The target is a transcriptional repressor from Acholeplasmataceae, possibly just one domain of it, and the binder is a nanobody, numbered sequentially along its chain. All structures and binding effects here come from computation, not experiment.

Target: MRMTKNRKIVLNLLKQAKKPLSAEDIANELIKDKIDLSTIYRSLDYFDDNNLLLRFHFNNKSYYILNSSNHHHYFVCTNCLSMHEIECYLKDTLEALKTKNNFTVTNHEINIYGLCDICSNL

Starting nanobody: EVQLVESGGGLVQAGGSLRLSCAASGSNISRNLLRWYRQAPGKQRELVASINVNGTKKYVDSVKGRFTISRDNAENTLYLQMNSLKPEDTAVYYCWDLIGGFGATEYWGQGTQVTVSS

Modelled complex:
Amino acid sequence: MRMTKNRKIVLNLLKQAKKPLSAEDIANELIKDKIDLSTIYRSLDYFDDNNLLLRFHFNNKSYYILNSSNHHHYFVCTNCLSMHEIECYLKDTLEALKTKNNFTVTNHEINIYGLCDICSNL
Amino acid sequence: EVQLVESGGGLVQAGGSLRLSCAASGSNISRNLLRWYRQAPGKQRELVASINVNGTKKYVDSVKGRFTISRDNAENTLYLQMNSLKPEDTAVYYCWDLIGGFGATEYWGQGTQVTVSS
Repeated sequence: MRMTKNRKIVLNLLKQAKKPLSAEDIANELIKDKIDLSTIYRSLDYFDDNNLLLRFHFNNKSYYILNSSNHHHYFVCTNCLSMHEIECYLKDTLEALKTKNNFTVTNHEINIYGLCDICSNL
Repeated sequence: EVQLVESGGGLVQAGGSLRLSCAASGSNISRNLLRWYRQAPGKQRELVASINVNGTKKYVDSVKGRFTISRDNAENTLYLQMNSLKPEDTAVYYCWDLIGGFGATEYWGQGTQVTVSS
């Protein structure tokens, strides 16, 4: 894995982040490092290509966090960005695709967006 | 770690204005759900205003049109502009910050007193 100076800076920010960040959030944190938005998108694409990231998309905005658990099923609160791991509820469907349709599944993801308990009780 | 320090409270006449500030450290508030709560003597703490991770603002009906929540990303500071103050607004006002992600964590400031005299 090739790590440029700018890639190291972006990765270190993501390592310290406790929650998902948009590309604009990352750019604002790195103003003093003079790393522009296009460099940040290239760095995020590189990390995503190396399976280092979770990506969430809602309200026309993408958010990124390091994938330390290699888990791909989440509930994400759109009000506060809390993340909750959820079970895969597609086991029967995936088996049916194989047995009934003769499809080969190479990947799947489940991201559910809504309001968590804190934000639902507003 | 995460610290929230409120300021800007004080004594003001009814109809007057105050601007509360909440200076945050250890948390970048531009990406958090932020709220102002208040607690009057003998009453339960109540939500006043919120601004979410997308910048969407919400207010309790009793302050709509009079209070404005905002944040300054450069100063990492949350504000509550309070206009047309009423004696019923007298309370300790608390800043609240929720850091999302795994195991989302809430933090509270120590509060600032607002007293509105008639």

The nanobody's three binding loops all meet the target. CDR1 hydrogen-bonds to target Lys19 and Glu29, and CDR2 to target Asn79 and Tyr63. CDR3 pairs its backbone with a target strand at Leu81 and Met83, while also resting against target Cys80 and helical Ile118.

## Step 1: R31L, N32T, L33D

In CDR1, Arg31 and Asn32 hydrogen-bond to target Lys19, and Leu33 touches target Cys80. With all three replaced, is binding better or worse?

Prediction: Far worse. No reliable pose emerges, and the blame cannot be assigned to one replacement.

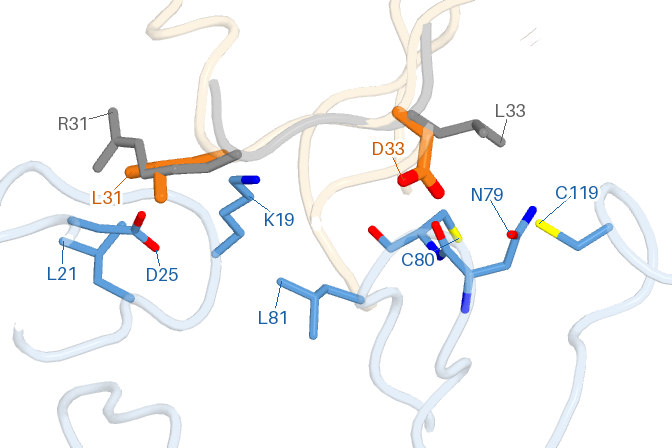
R31L and L33D overlaid on the earlier pose near target Lys19, Asp25 and Cys80, with old side chains gray, new ones orange and target residues blue. Dashes in these pictures mark polar contacts in a single prediction; some don't hold up in repeat predictions, and the text doesn't count them.

## Step 2: F102E

Phe102 in CDR3 lies against target Ile65, Tyr74 and Met83. Which binds more tightly, F102E or the running best?

Prediction: They look equivalent, so Phe102 stays. Glutamate keeps the Met83 contact and hydrogen-bonds to Tyr74, perhaps offsetting the loss of Ile65 and the like charge of nearby target Glu85.

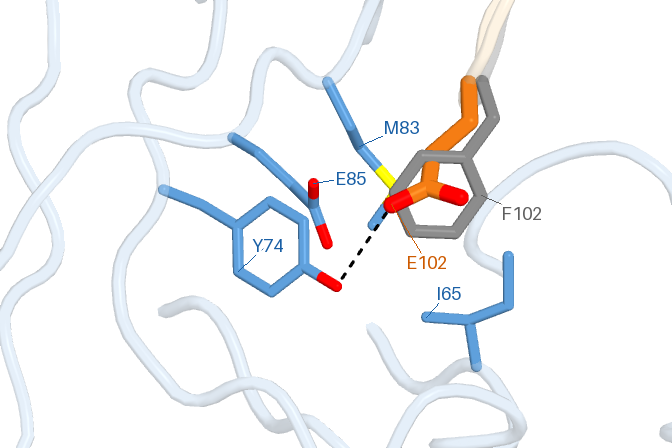
F102E with target Ile65, Tyr74, Met83 and Glu85.

## Step 3: R35Q

Arg35 in CDR1 only grazes target Ile118, Cys119 and Leu122. Is R35Q an improvement?

Prediction: No, a large step backward, with no dependable pose. Such light contacts hardly explain this, though arginine's reach or charge may matter.

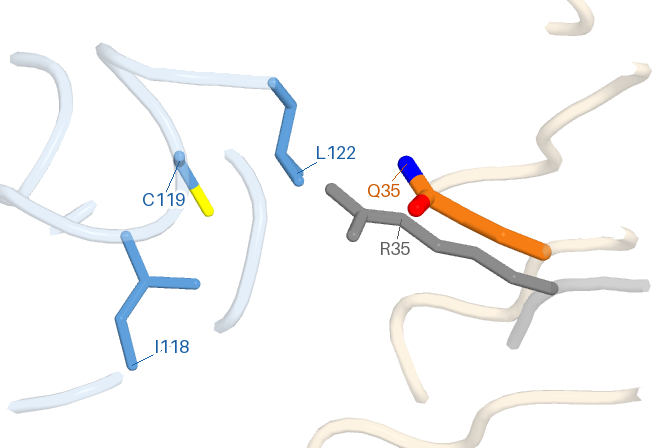
R35Q with target Ile118, Cys119 and Leu122.

## Step 4: R31I

Arg31 leans on target Asp25 and bonds through its backbone to target Lys19. Should R31I bind worse than the running best?

Prediction: No, better, and it is carried forward. Isoleucine keeps both contacts and adds packing against target Lys19 and Leu21, whose hydrocarbon portions probably suit a compact, nonpolar neighbor.

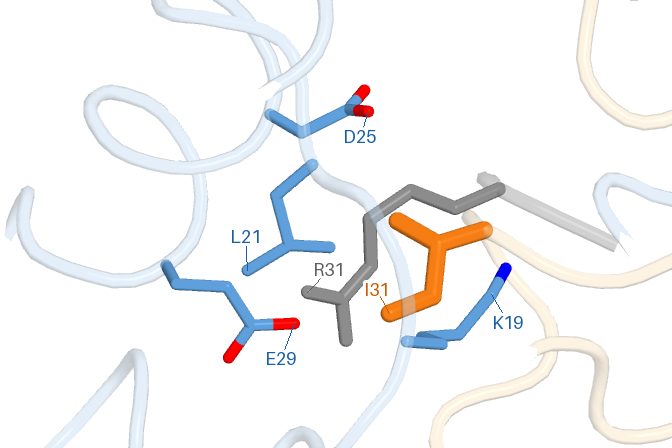
R31I with target Lys19, Leu21 and Asp25.

## Step 5: N54Q

Asn54 in CDR2 hydrogen-bonds to target Tyr63. Does N54Q gain or lose affinity?

Prediction: Neither, and Asn54 stays. The longer amide bonds to target Asn59 instead, apparently an even trade, while binder Phe102 slips off target Ile65.

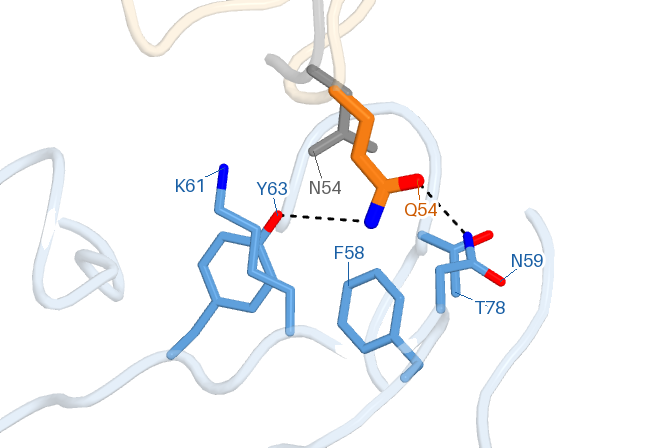
N54Q with target Asn59 and Tyr63.

## Step 6: N54Q, G103N, A104P

Asn54 bonds to target Tyr63; in CDR3, Gly103 has no lasting contact and Ala104 brushes target Ser82. Does replacing all three weaken the interaction?

Prediction: No, it tightens, and all three are kept. Gln54 now bonds to both target Asn59 and Tyr63 and touches target Phe58. Pro104 settles against Ser82, while Asn103 stays clear. Since N54Q alone was neutral, the CDR3 replacements probably contribute, perhaps by stiffening the loop.

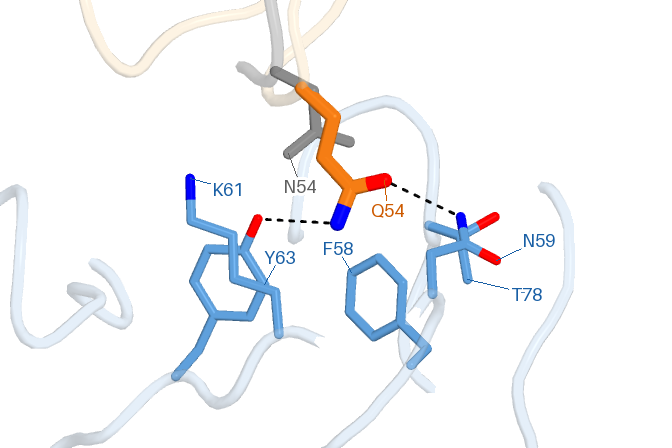
N54Q with target Phe58, Asn59 and Tyr63.

## Step 7: K57T

Lys57 in CDR2 makes no lasting target contact. Is binding better or worse with K57T?

Prediction: About the same, so Lys57 stays. Threonine is also out of contact, and new packing between binder Asn28 and target Glu29 makes no evident difference.

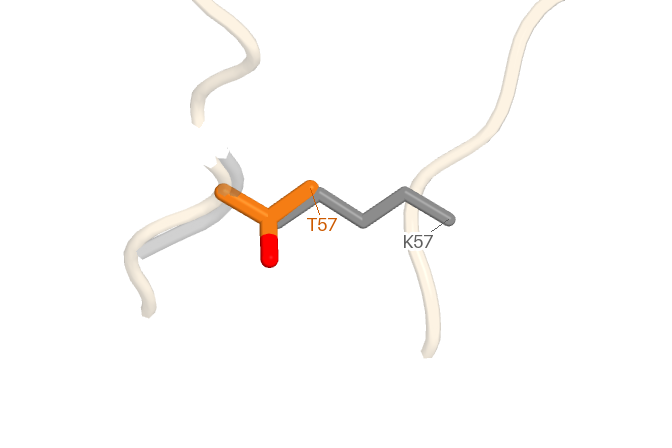
K57T, with no target residue near enough to draw.

## Step 8: N32F, N52S, L98N

Asn32 bonds to target Lys19, Asn52 in CDR2 to target Asn79, and Leu98 in CDR3 touches target Cys80 and Ile118. Which binds more tightly, this variant or the running best?

Prediction: The running best, by far. The pose shifts, with Phe32 against target Lys19, Asp25 and Leu81, and binder Ile31 parted from Lys19. Ser52 loses the hydrogen bond and Asn98 loses Ile118. Any of these could contribute.

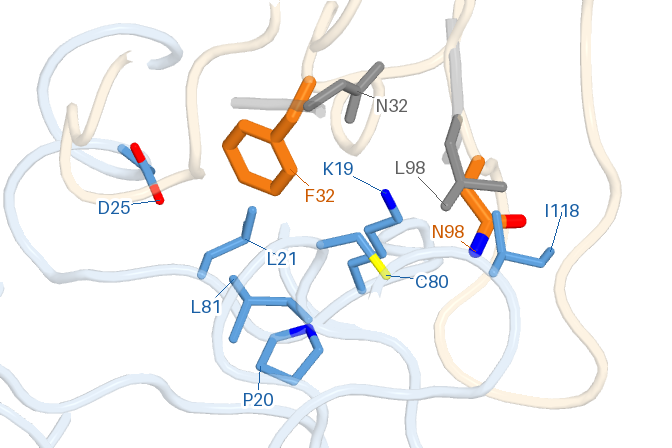
N32F and L98N with target Lys19, Asp25, Cys80 and Ile118.

## Step 9: N32Y

Asn32 holds target Lys19 by a hydrogen bond. Does N32Y improve on the running best?

Prediction: No, it is much worse. Tyrosine touches target Lys19, Pro20, Cys80 and Leu81, and bonds to target Asp25 and the Pro20 backbone. Yet binder Ile31 loses its hold on Lys19 and Asp25, suggesting that the ring gains contacts by displacing its neighbor.

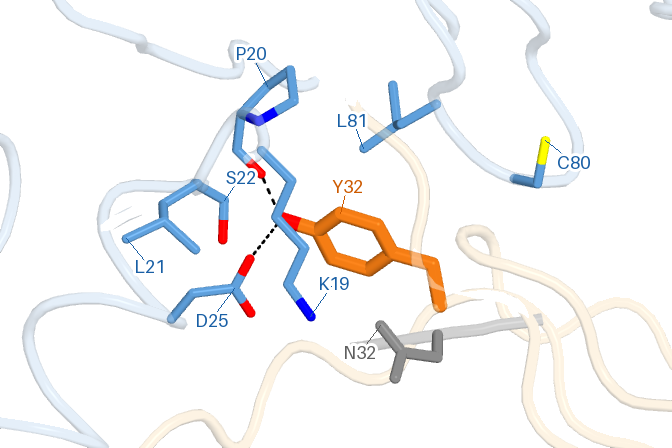
N32Y with target Lys19, Pro20, Asp25 and Leu81.

## Step 10: N52S, K58S, G100S

Asn52 bonds to target Asn79, Lys58 in CDR2 is out of contact, and Gly100 in CDR3 skims target Lys18, Lys19 and Cys80 through Ser82. Should three serines bind worse?

Prediction: Yes, worse. Ser100 bonds to the Cys80 backbone and touches Ser82, but binder Pro104 leaves Ser82 and Ser52 lacks the bond to Asn79. Ser58 remains clear. The losses may outweigh the gains, though no replacement is isolated.

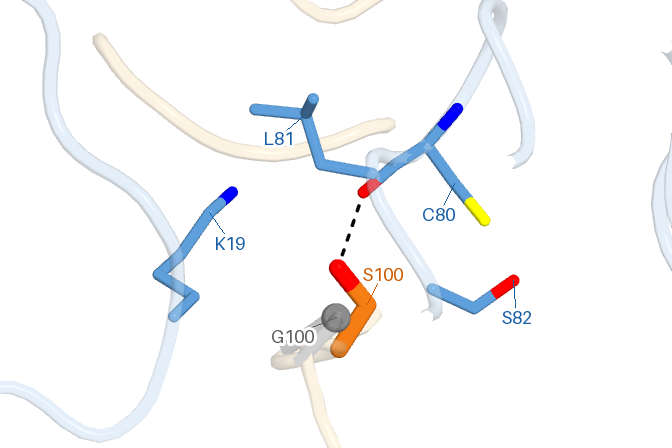
G100S with target Cys80 and Ser82.

## Step 11: I31R

Ile31 sits against target Lys19 and Asp25. Does restoring arginine gain or lose affinity?

Prediction: It loses affinity, despite a salt bridge to Asp25. Packing against Lys19 disappears, and binder Gln54 loses target Phe58 and Tyr63. A close nonpolar fit seems worth more here than a charge pair.

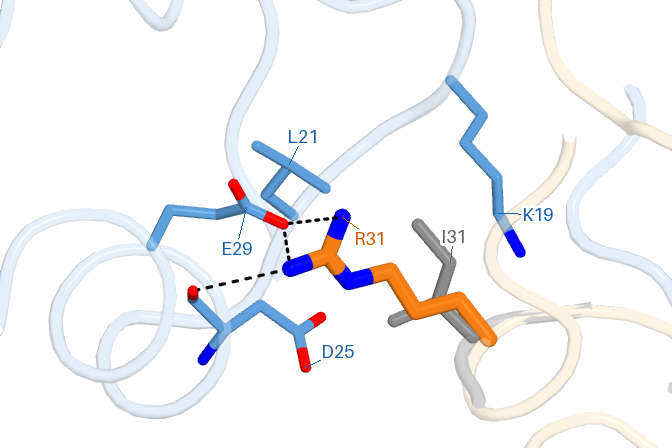
I31R with target Lys19 and Asp25.

## Step 12: I31D

Besides packing there, Ile31 bonds through its backbone to target Lys19. Does I31D weaken the interaction?

Prediction: Yes. Aspartate pairs with target Lys61 and bonds to target Tyr63, but sits near the like-charged target Asp25. Binder Gln54 loses both hydrogen bonds. Repulsion and lost packing are plausible causes.

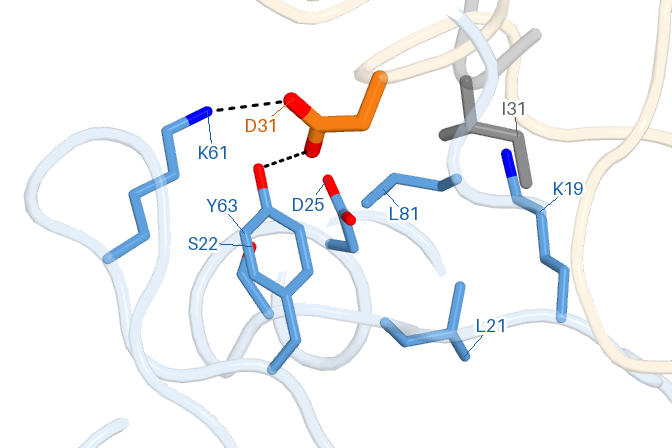
I31D with target Asp25, Lys61 and Tyr63.

## Step 13: V53E

Val53 in CDR2 pairs its backbone with target Asn79 and nestles against that residue, Cys80 and Leu81. Is binding better or worse with V53E?

Prediction: Far worse, with no credible pose. Burying a charge on this largely nonpolar patch is probably costly.

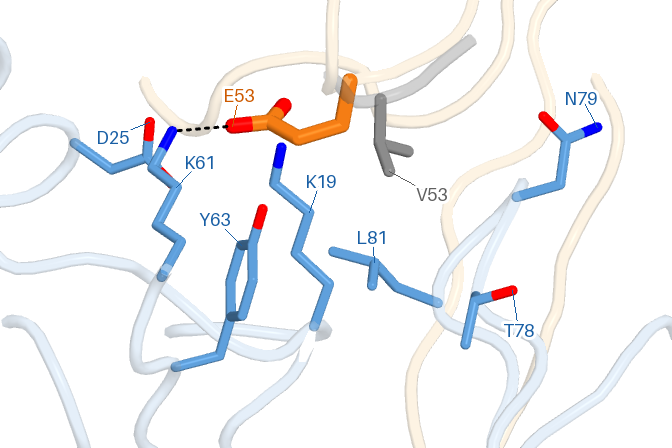
V53E with target Asn79 and Leu81.

## Step 14: N52W, V53I, L98F

Asn52 and Val53 bond to target Asn79, and Leu98 touches target Cys80 and Ile118. Which binds more tightly, the bulkier variant or the running best?

Prediction: The running best. Packing persists and Trp52 reaches target Leu122, but both bonds to Asn79 vanish, and binder Gln54 loses target Phe58 and Asn59. The combined bulk may push CDR2 out of place.

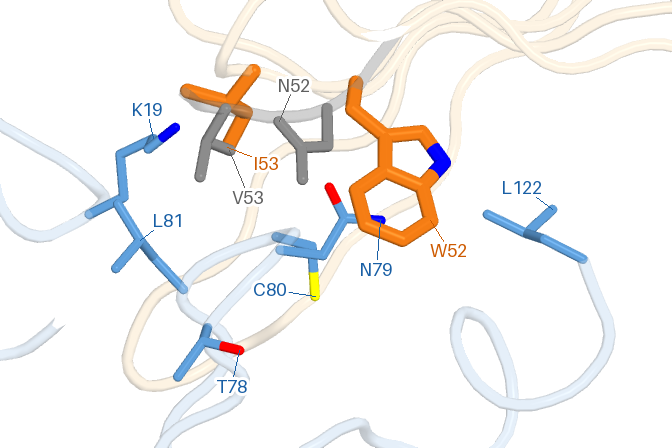
V53I and N52W with target Asn79, Cys80, Leu81 and Leu122.

## Step 15: Q54G

Gln54 touches target Phe58 and bonds to target Asn59 and Tyr63. Is Q54G an improvement?

Prediction: No, a step backward. Glycine only brushes Tyr63, and binder Asn32 loses its bond to target Lys19. The missing side-chain contacts are the likely cost.

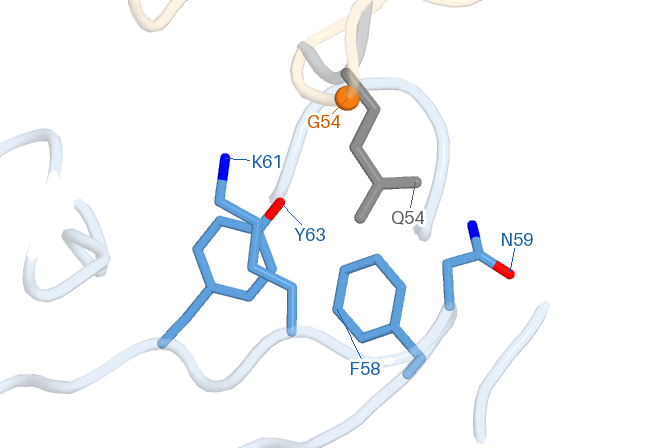
Q54G with target Phe58, Asn59 and Tyr63.

## Step 16: Q54L

Gln54 reaches target Asn59 and Tyr63 with its amide. Should leucine, similar in size, bind worse?

Prediction: Yes, worse. Leucine packs against target Phe58 and Asn59 but its side chain cannot hydrogen-bond, and binder Asn32 again releases target Lys19. Filling the space seems insufficient without a polar tip.

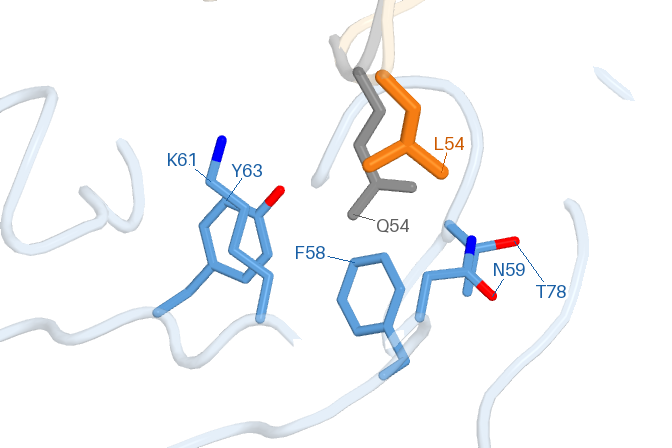
Q54L with target Phe58, Asn59 and Tyr63.

## Step 17: L33D

Leu33 rests on target Cys80. Does L33D by itself gain or lose affinity?

Prediction: It loses a great deal. Aspartate still touches Cys80, but binder Val53 loses its backbone bond to target Asn79, and binder Ile31 moves off target Lys19 and Asp25. A charge seems unwelcome here, which may also help explain step 1.

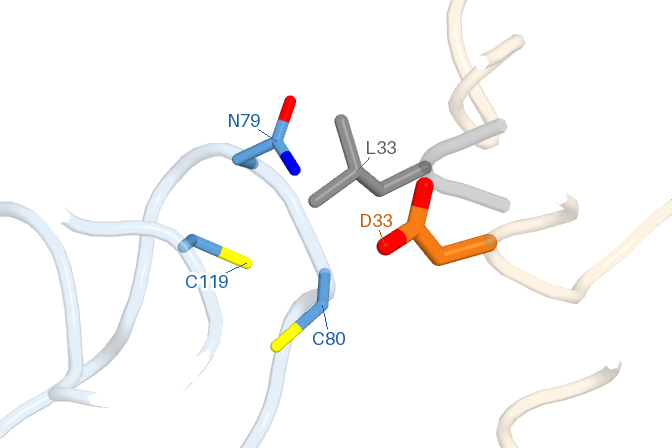
L33D with target Asn79, Cys80 and Cys119.

## Step 18: L34N

Leu34 in CDR1 has no lasting target contact. Does L34N weaken the interaction?

Prediction: No, it tightens, and L34N is kept. Asn34 is also out of contact, and binder Asn32 even loses its bond to target Lys19. The contacts do not explain the gain.

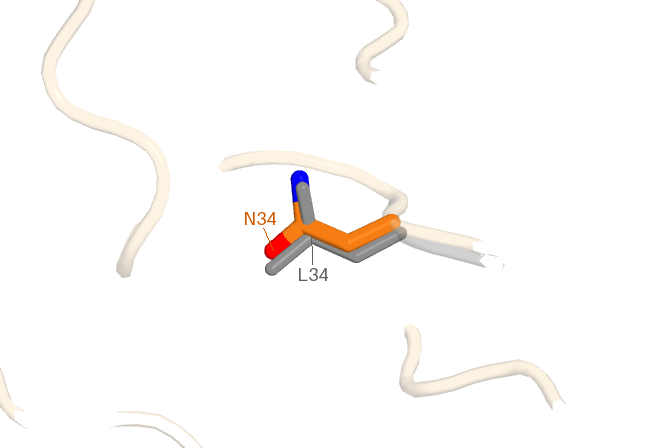
L34N, with no target residue near enough to draw.

## Step 19: G101E

Gly101 in CDR3 forms backbone hydrogen bonds with target Leu81 and Met83. Is binding better or worse with G101E?

Prediction: Far worse, and no trustworthy pose is found. This close strand pairing may leave no room for a large, charged side chain.

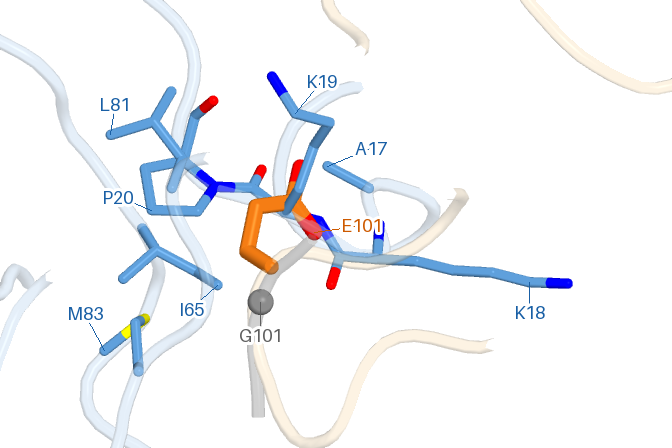
G101E overlaid on the earlier pose near target Leu81 and Met83.

## What this target wants

The best design, from step 18, carries R31I, L34N, N54Q, G103N and A104P. It has a confidently modelled interface and is predicted to bind far better than the start.

Final nanobody: EVQLVESGGGLVQAGGSLRLSCAASGSNISINLNRWYRQAPGKQRELVASINVQGTKKYVDSVKGRFTISRDNAENTLYLQMNSLKPEDTAVYYCWDLIGGFNPTEYWGQGTQVTVSS

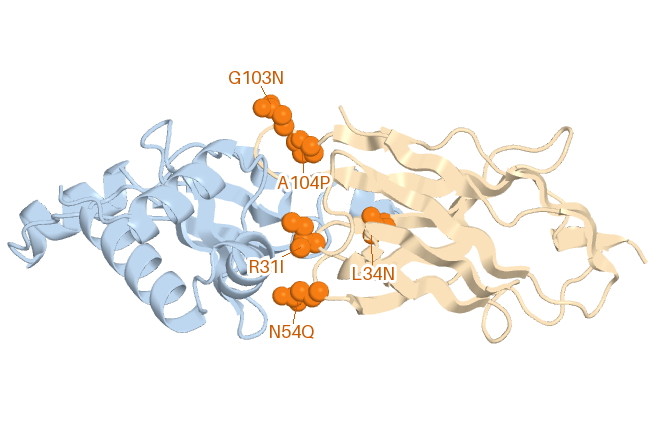
The final complex, with the target pale blue, the binder pale orange and changed side chains as orange spheres.

The predictions favor a binder that grips the target from Asn79 to Met83. Binder Val53 and Gly101 supply backbone bonds, Asn52 a polar partner for Asn79, and Leu33 and Leu98 nonpolar cover for Cys80. Binder Trp96 and Leu98 lie against target Ile118, whose backbone now bonds to binder Arg35.

Around this core, they favor nonpolar isoleucine at binder position 31 and a hydrogen-bonding amide at 54, with glutamine helping only in the company of Asn103 and Pro104. Asn34 is favored for unclear reasons, while positions 57 and 102 tolerate the replacements tried. They disfavor acidic side chains at 31, 33, 53 and 101, arginine at 31, an aromatic ring at 32, glutamine in place of Arg35, and added bulk at 52, 53 and 98 together.